Biochemist: A helix tyrosine, set between two glutamates in sequence, stands out at this site on our target, a Lactococcus lysozyme. The binder is a nanobody, and both chains are numbered sequentially.

The target reads: MKVGTKGLNLIKEYEGCRLTAYDIGDGMITIGWGHAESKSSTSLVAGVTTWSQAKADAQLVSDLVSYENAVSGFFTRSFNQSQFDALVSFAYNLGGGVFDKYGWSRTASDSWICSQMILYV

The starting nanobody reads: DVQLVESGGGLVQPGGSLRLSCAASESYVSRKMMAWYRQGPGEQRELVAVIRVFGRARYADSVKGRFTISRDNAKNMVYLLMSNLRPEDTAVYYCNRIDGEPWGQGTQVTVSS

How do they meet?

Structural biologist: Everything I say about structure and binding comes from computed predictions, with nothing measured. That tyrosine is the target's Tyr14. CDR1 meets it and Glu13, while CDR3 lies against the following loop. CDR2 stretches from the target's Asn93 and Tyr120 to its Ile24 and Asp26, where framework residues join in. Each nanobody mutant is compared with the parent sequence, meaning the best design so far.

Biochemist: What does Met33Thr do in CDR1?

Structural biologist: It is predicted to stabilize the complex. Methionine makes a backbone-to-backbone hydrogen bond with the target's Tyr14. Threonine keeps it and adds another to that backbone, probably because its short side chain holds a hydroxyl nearby. The binder's Arg56 also settles against the target's Leu94. Thr33 is carried forward.

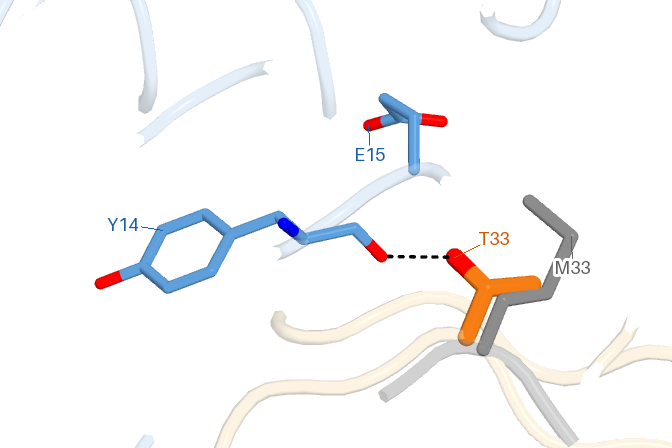
Met33Thr beside the target's Tyr14 and Glu15, with the old side chain gray, the new one orange and target residues blue. The close-ups each come from a single predicted structure, whose polar contacts are dashed; the discussion ignores those that don't recur across predictions.

Biochemist: And Phe54Ser+Arg56Lys, both in CDR2?

Structural biologist: Predicted affinity falls sharply, and no reliable binding arrangement emerges. In the parent, Phe54 nestles among the target's Tyr14, Phe90, Asn93, Leu94, Tyr120 and Val121, while Arg56 hydrogen-bonds to the Leu94 backbone. Serine is probably too small for that largely hydrophobic pocket, though either mutation could contribute.

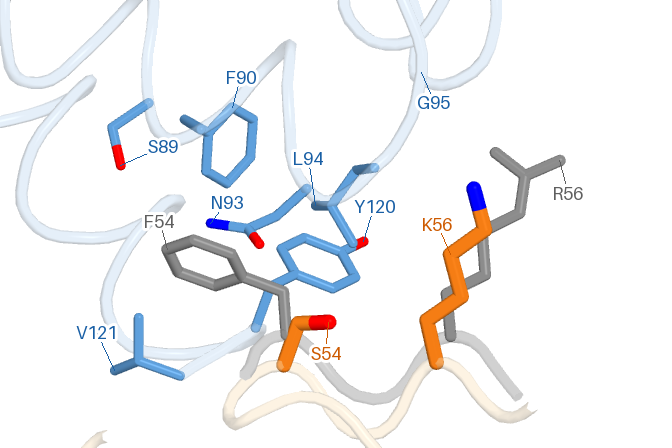
Phe54Ser+Arg56Lys near the target's Phe90, Asn93, Leu94 and Tyr120.

Biochemist: What about Phe54Lys alone?

Structural biologist: It is expected to hurt badly, leaving the nanobody's placement uncertain. Lysine has a greasy stem but no flat ring, and would presumably bring a charge among nonpolar groups. This position matters in its own right.

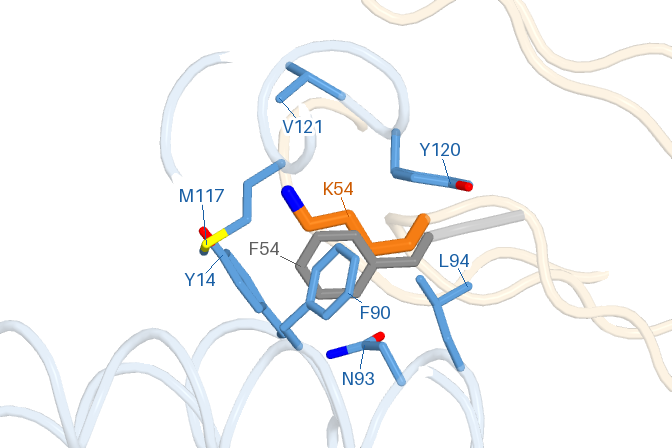
Phe54Lys among the target's Tyr14, Phe90, Leu94 and Tyr120.

Biochemist: How does Phe54His+Ile98Thr fare?

Structural biologist: It is predicted to destabilize the complex greatly, with no dependable pose. Histidine is a smaller, more polar ring, and threonine puts a hydroxyl where CDR3's Ile98 rests on the target's Gly16 and Tyr22. Both nonpolar contacts may suffer.

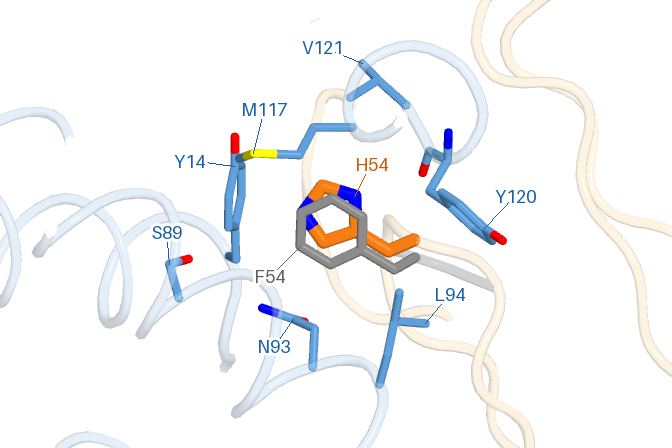
Phe54His by the target's Tyr14, Asn93, Leu94 and Tyr120.

Biochemist: Does Tyr59Glu change anything?

Structural biologist: Predicted affinity holds about level. This CDR2 tyrosine only grazes the target's Ile24, Gly25 and Asp26, and glutamate just brushes Asp26. Such a peripheral position seems to tolerate the charge. The parent keeps Tyr59.

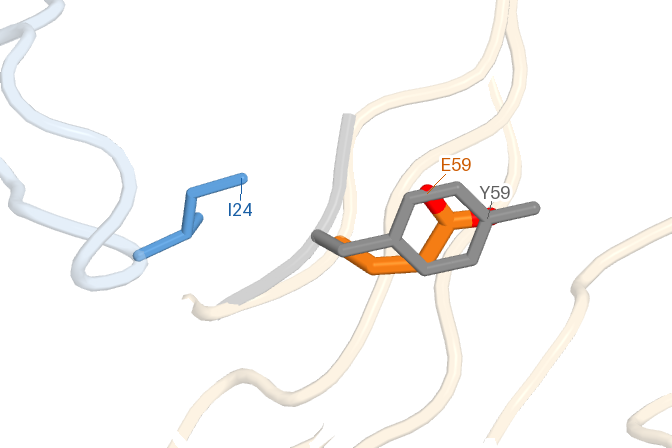
Tyr59Glu near the target's Ile24.

Biochemist: What comes of Arg31Gly+Phe54Tyr?

Structural biologist: The pair is expected to help. Tyrosine touches the same pocket residues as phenylalanine, preserving the ring and adding a hydroxyl. In CDR1, Arg31 leans on the target's Tyr14, whereas glycine hardly reaches it or Glu13. The contacts don't explain the gain or assign it to either mutation. Both enter the parent sequence.

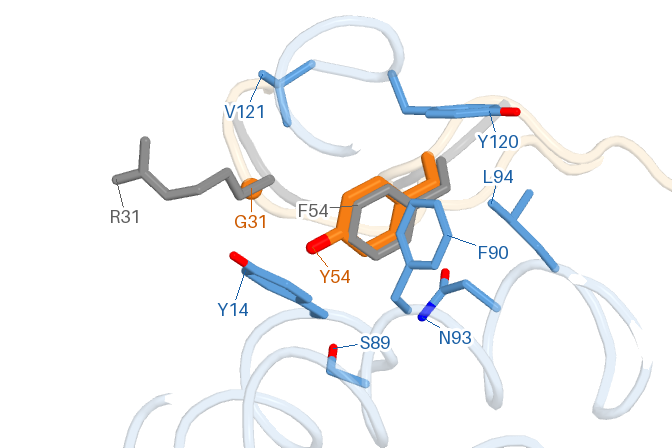
Arg31Gly+Phe54Tyr with the target's Tyr14, Ser89, Phe90 and Tyr120.

Biochemist: Now Tyr54Ser?

Structural biologist: Predicted affinity drops steeply, and the pose becomes unreliable. Serine retains a hydroxyl but lacks the ring that spans the target's pocket from Tyr14 to Val121. A hydroxyl alone appears to be no substitute for that packing.

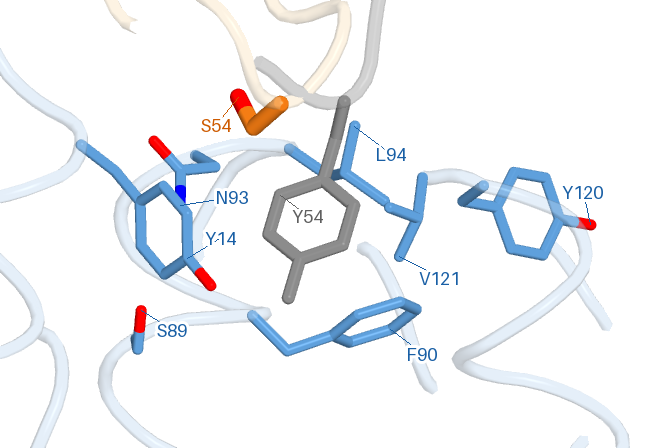
Tyr54Ser amid the target's Tyr14, Phe90, Tyr120 and Val121.

Biochemist: And Lys32Leu+Tyr54Leu?

Structural biologist: That is expected to hurt severely, and no convincing complex forms in the model. Leucine cannot reproduce the salt bridge from CDR1's Lys32 to the target's Glu13. At 54 it is hydrophobic but branched, perhaps a poor match for a space that holds a flat ring. I can't separate the two effects.

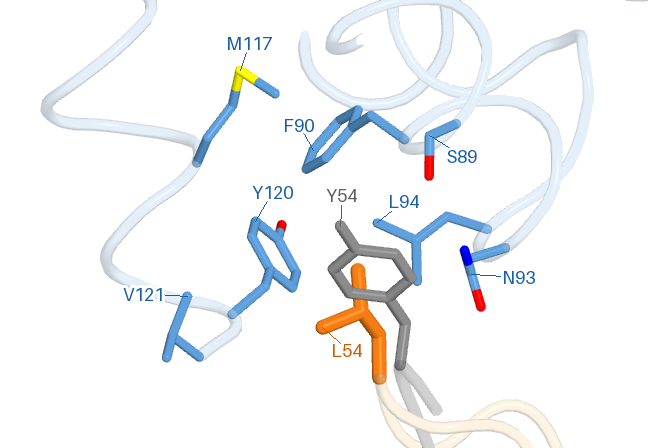
Tyr54Leu near the target's Phe90, Leu94, Met117 and Tyr120.

Biochemist: What happens with Arg52Thr+Arg56His in CDR2?

Structural biologist: The complex is predicted to be strongly destabilized. Arg52 forms a salt bridge with the target's Glu15, hydrogen-bonds to the Tyr92 backbone and lies against Asn93. Threonine reaches only Asn93, though it hydrogen-bonds there. His56 loses arginine's bond to the Leu94 backbone and merely skims that region. Together, these losses may loosen the loop.

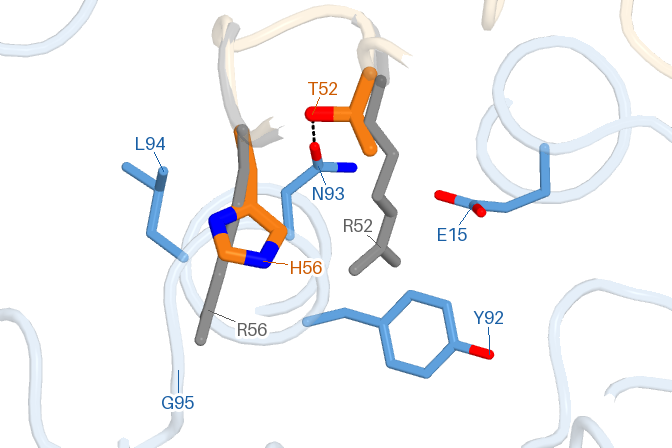
Arg52Thr+Arg56His facing the target's Glu15, Tyr92, Asn93 and Leu94.

Biochemist: How about Tyr54Asp+Ile98Thr?

Structural biologist: Predicted affinity falls a long way, without a trustworthy pose. Aspartate would put a short, charged group in the ring's pocket, which is usually costly. Thr98 again reduces the nonpolar surface offered to the target's Tyr22, but its share is unknown.

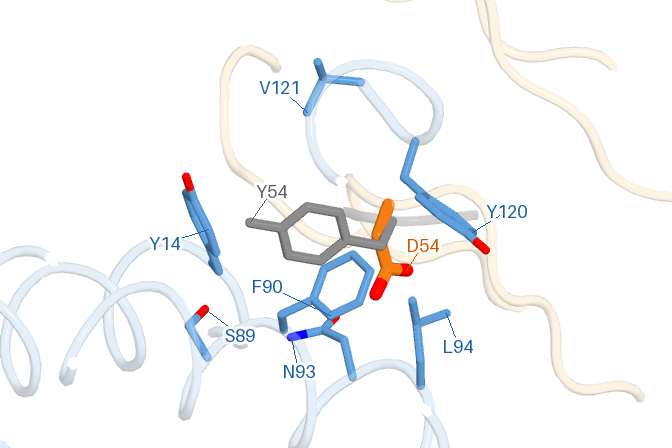
Tyr54Asp laid onto the parent's pose, near the target's Tyr14, Phe90 and Tyr120.

Biochemist: And Val50Arg+Tyr54Arg?

Structural biologist: It is predicted to destabilize the complex heavily, and the docking is unresolved. CDR2's Val50 normally sits against the target's Ile24. Both mutations put long, charged side chains at hydrophobic contacts, where shedding water would probably be expensive.

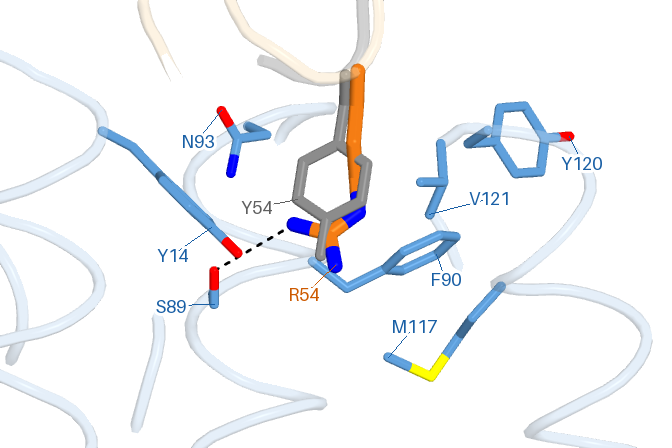
Tyr54Arg among the target's Tyr14, Phe90, Met117 and Tyr120.

Biochemist: What does Ile98Met do by itself?

Structural biologist: It is expected to hurt a great deal. Methionine keeps the backbone hydrogen bond to the target's Arg18 and the contact with Tyr22, but packs against Arg18 instead of Gly16. The binder's Asp61 also gains contact with the target's Gly25. These shifts hardly explain so large a loss, although isoleucine's stiffer, branched shape may fit better.

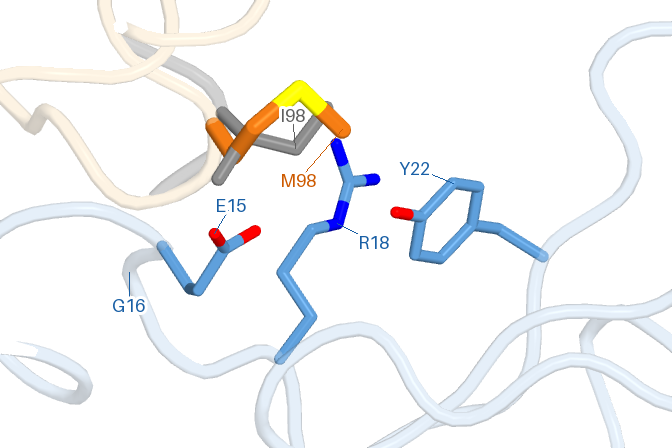
Ile98Met beside the target's Gly16, Arg18 and Tyr22.

Biochemist: What is the outcome for Gly31Leu+Arg52Tyr?

Structural biologist: Predicted affinity falls. Leu31 gains packing on the target's Tyr14, and the binder's Asn73 meets the target's Val121. Tyr52, however, gives up the Glu15 salt bridge and the Tyr92 backbone bond, and only grazes Glu15 and Asn93. Either those losses or the added bulk at 31 could be responsible.

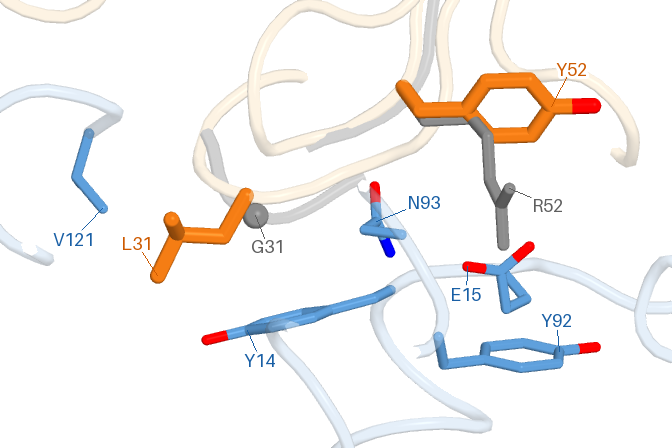
Gly31Leu+Arg52Tyr near the target's Tyr14, Glu15, Tyr92 and Asn93.

Biochemist: And Arg52Lys+Tyr54Phe?

Structural biologist: This mutant is predicted to destabilize the complex. Lysine preserves the salt bridge to the target's Glu15 but loses the bond to the Tyr92 backbone. Phenylalanine keeps the pocket contacts, minus the hydroxyl. Either difference might account for it.

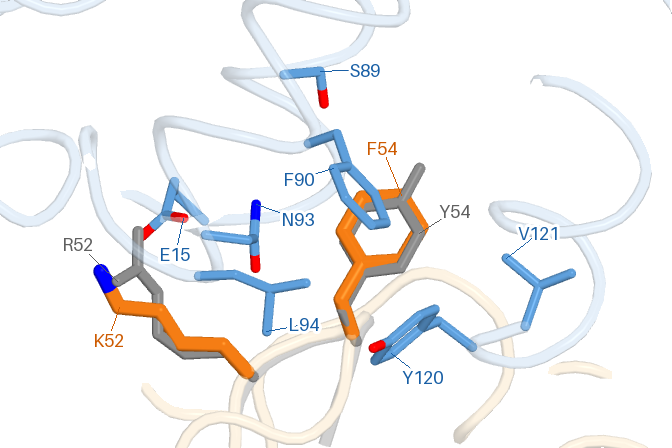
Arg52Lys+Tyr54Phe with the target's Glu15, Phe90, Asn93 and Tyr120.

Biochemist: Where does Val50Met+Ile98Trp land?

Structural biologist: It is expected to hurt greatly, with no credible placement on the target. Both side chains stay hydrophobic but grow. They may crowd the target's Ile24, Gly16 and Tyr22, where valine and isoleucine fit compactly.

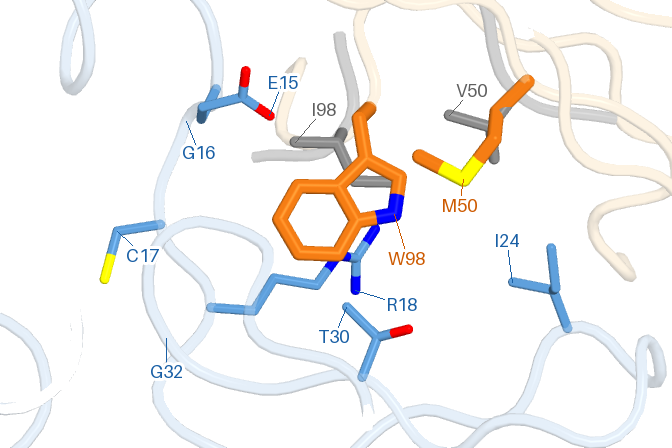
Val50Met+Ile98Trp by the target's Gly16, Arg18, Ile24 and Thr30.

Biochemist: What about Val53Leu+Tyr59Gln in CDR2?

Structural biologist: Predicted affinity declines. Leucine rests on the target's Tyr14 as valine does, and position 59 remains marginal. The binder's Thr33 gains a hydrogen bond to the target's Glu15 backbone, while Arg52 loses its bond to Tyr92. Leucine may nudge the loop, but the contacts give no clear cause.

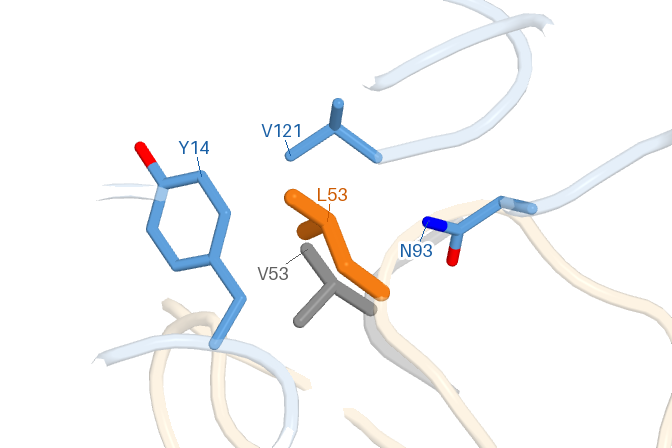
Val53Leu near the target's Tyr14, Asn93 and Val121.

Biochemist: How does Arg52Tyr+Arg56Asn turn out?

Structural biologist: It is predicted to stabilize the complex. Asn56 hydrogen-bonds to the backbone of the target's Asn93 instead of Leu94, and packs against Leu94. The binder's Tyr54 gains packing and a hydrogen bond with the target's Ser89, although Thr33 loses contact with Glu15. Tyr52 again makes only glancing contacts, so the Glu15 salt bridge is dispensable here. Since Tyr52 also appears in the less favorable mutant with Leu31, its partners seem to matter, and the loop may now seat Tyr54 better. Both mutations join the parent sequence.

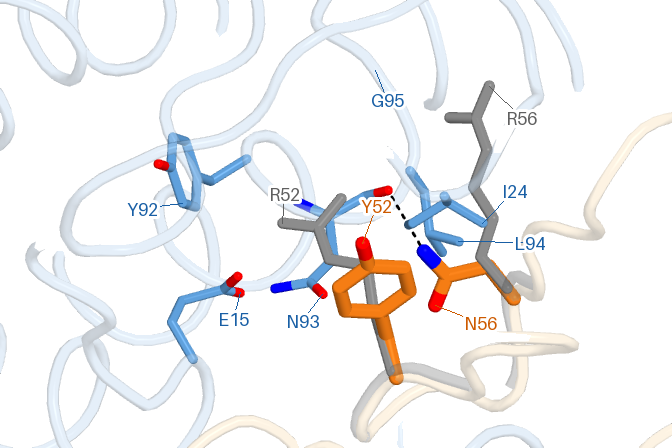
Arg52Tyr+Arg56Asn beside the target's Glu15, Asn93 and Leu94.

Biochemist: And Gly31Arg+Tyr54Phe?

Structural biologist: Restoring these starting residues is expected to hurt. Arg31 regains packing on the target's Tyr14, but Phe54 cannot hydrogen-bond to Ser89 and loses touch with Tyr14 and Val121. That suggests the hydroxyl is useful, though a cost from arginine is also possible.

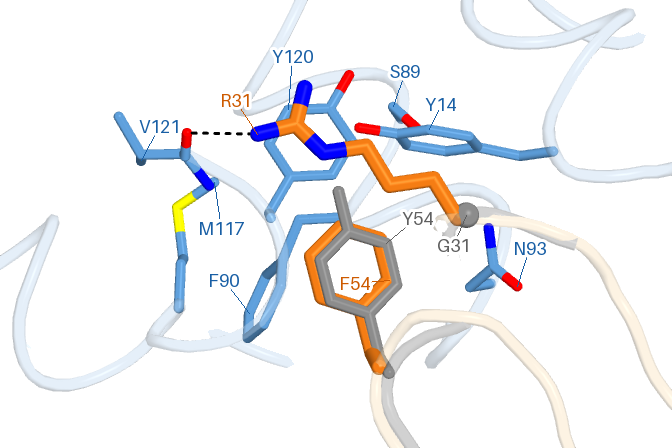
Gly31Arg+Tyr54Phe with the target's Tyr14, Ser89, Tyr120 and Val121.

Biochemist: What does Lys32Arg+Asn56Lys do?

Structural biologist: Predicted affinity plunges, and the pose is no longer dependable. Arginine keeps the charge that pairs with the target's Glu13, but changes its shape and reach. Lysine replaces the short amide bonded to the target's Asn93 backbone. Either could be the cause, so the parent stands.

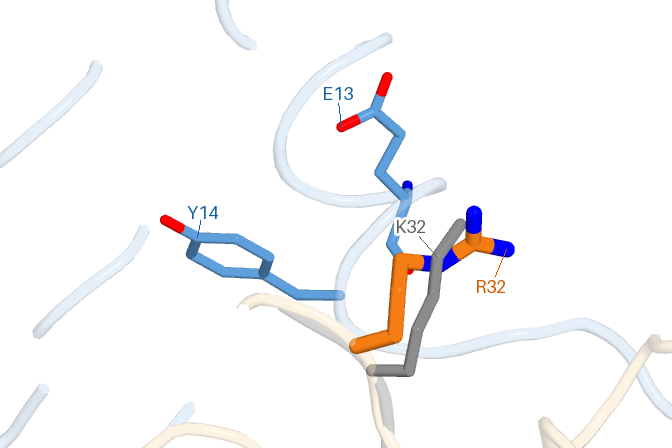
Lys32Arg near the target's Glu13 and Tyr14.

Biochemist: Which design comes out best overall?

Structural biologist: The one carrying Arg31Gly+Met33Thr+Arg52Tyr+Phe54Tyr+Arg56Asn. Its predicted affinity is far above that of the start, and its interface is modelled with confidence.

Its sequence is: DVQLVESGGGLVQPGGSLRLSCAASESYVSGKTMAWYRQGPGEQRELVAVIYVYGNARYADSVKGRFTISRDNAKNMVYLLMSNLRPEDTAVYYCNRIDGEPWGQGTQVTVSS

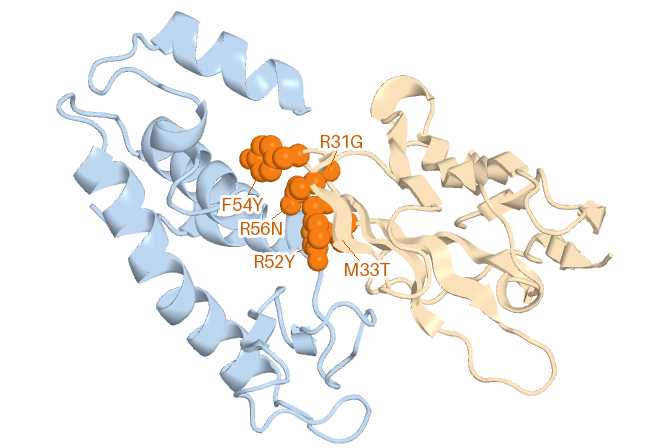
The whole final complex, with the target pale blue, the binder pale orange and side chains that differ from the start as orange spheres.

Biochemist: So what does this target want from a binder?

Structural biologist: The predictions favor, above all, a six-membered aromatic ring at binder position 54, filling the pocket lined by the target's Tyr14, Phe90, Leu94 and Tyr120. Tyrosine can also bond to Ser89. They favor threonine at 33, against the target's Tyr14 backbone, and isoleucine at 98, against its Gly16 and Tyr22. Gly31, Tyr52 and Asn56 are favored in combination, with their separate contributions unknown.

The best model also retains salt bridges from the binder's Lys32 and Arg58 to the target's Glu13 and Asp26, respectively. Leu47 and Val50 cover the target's Ile24, Val53 rests on its Tyr14, and Asp61 and Asp99 hydrogen-bond to its loop backbone. None of these is tested in isolation.

The predictions argue against small or charged side chains at 54 and methionine at 98. Less firmly, because the evidence comes from paired mutations, they disfavor leucine or histidine at 54, extra bulk at 31, 50 or 98, lysine at 56 and replacing Lys32.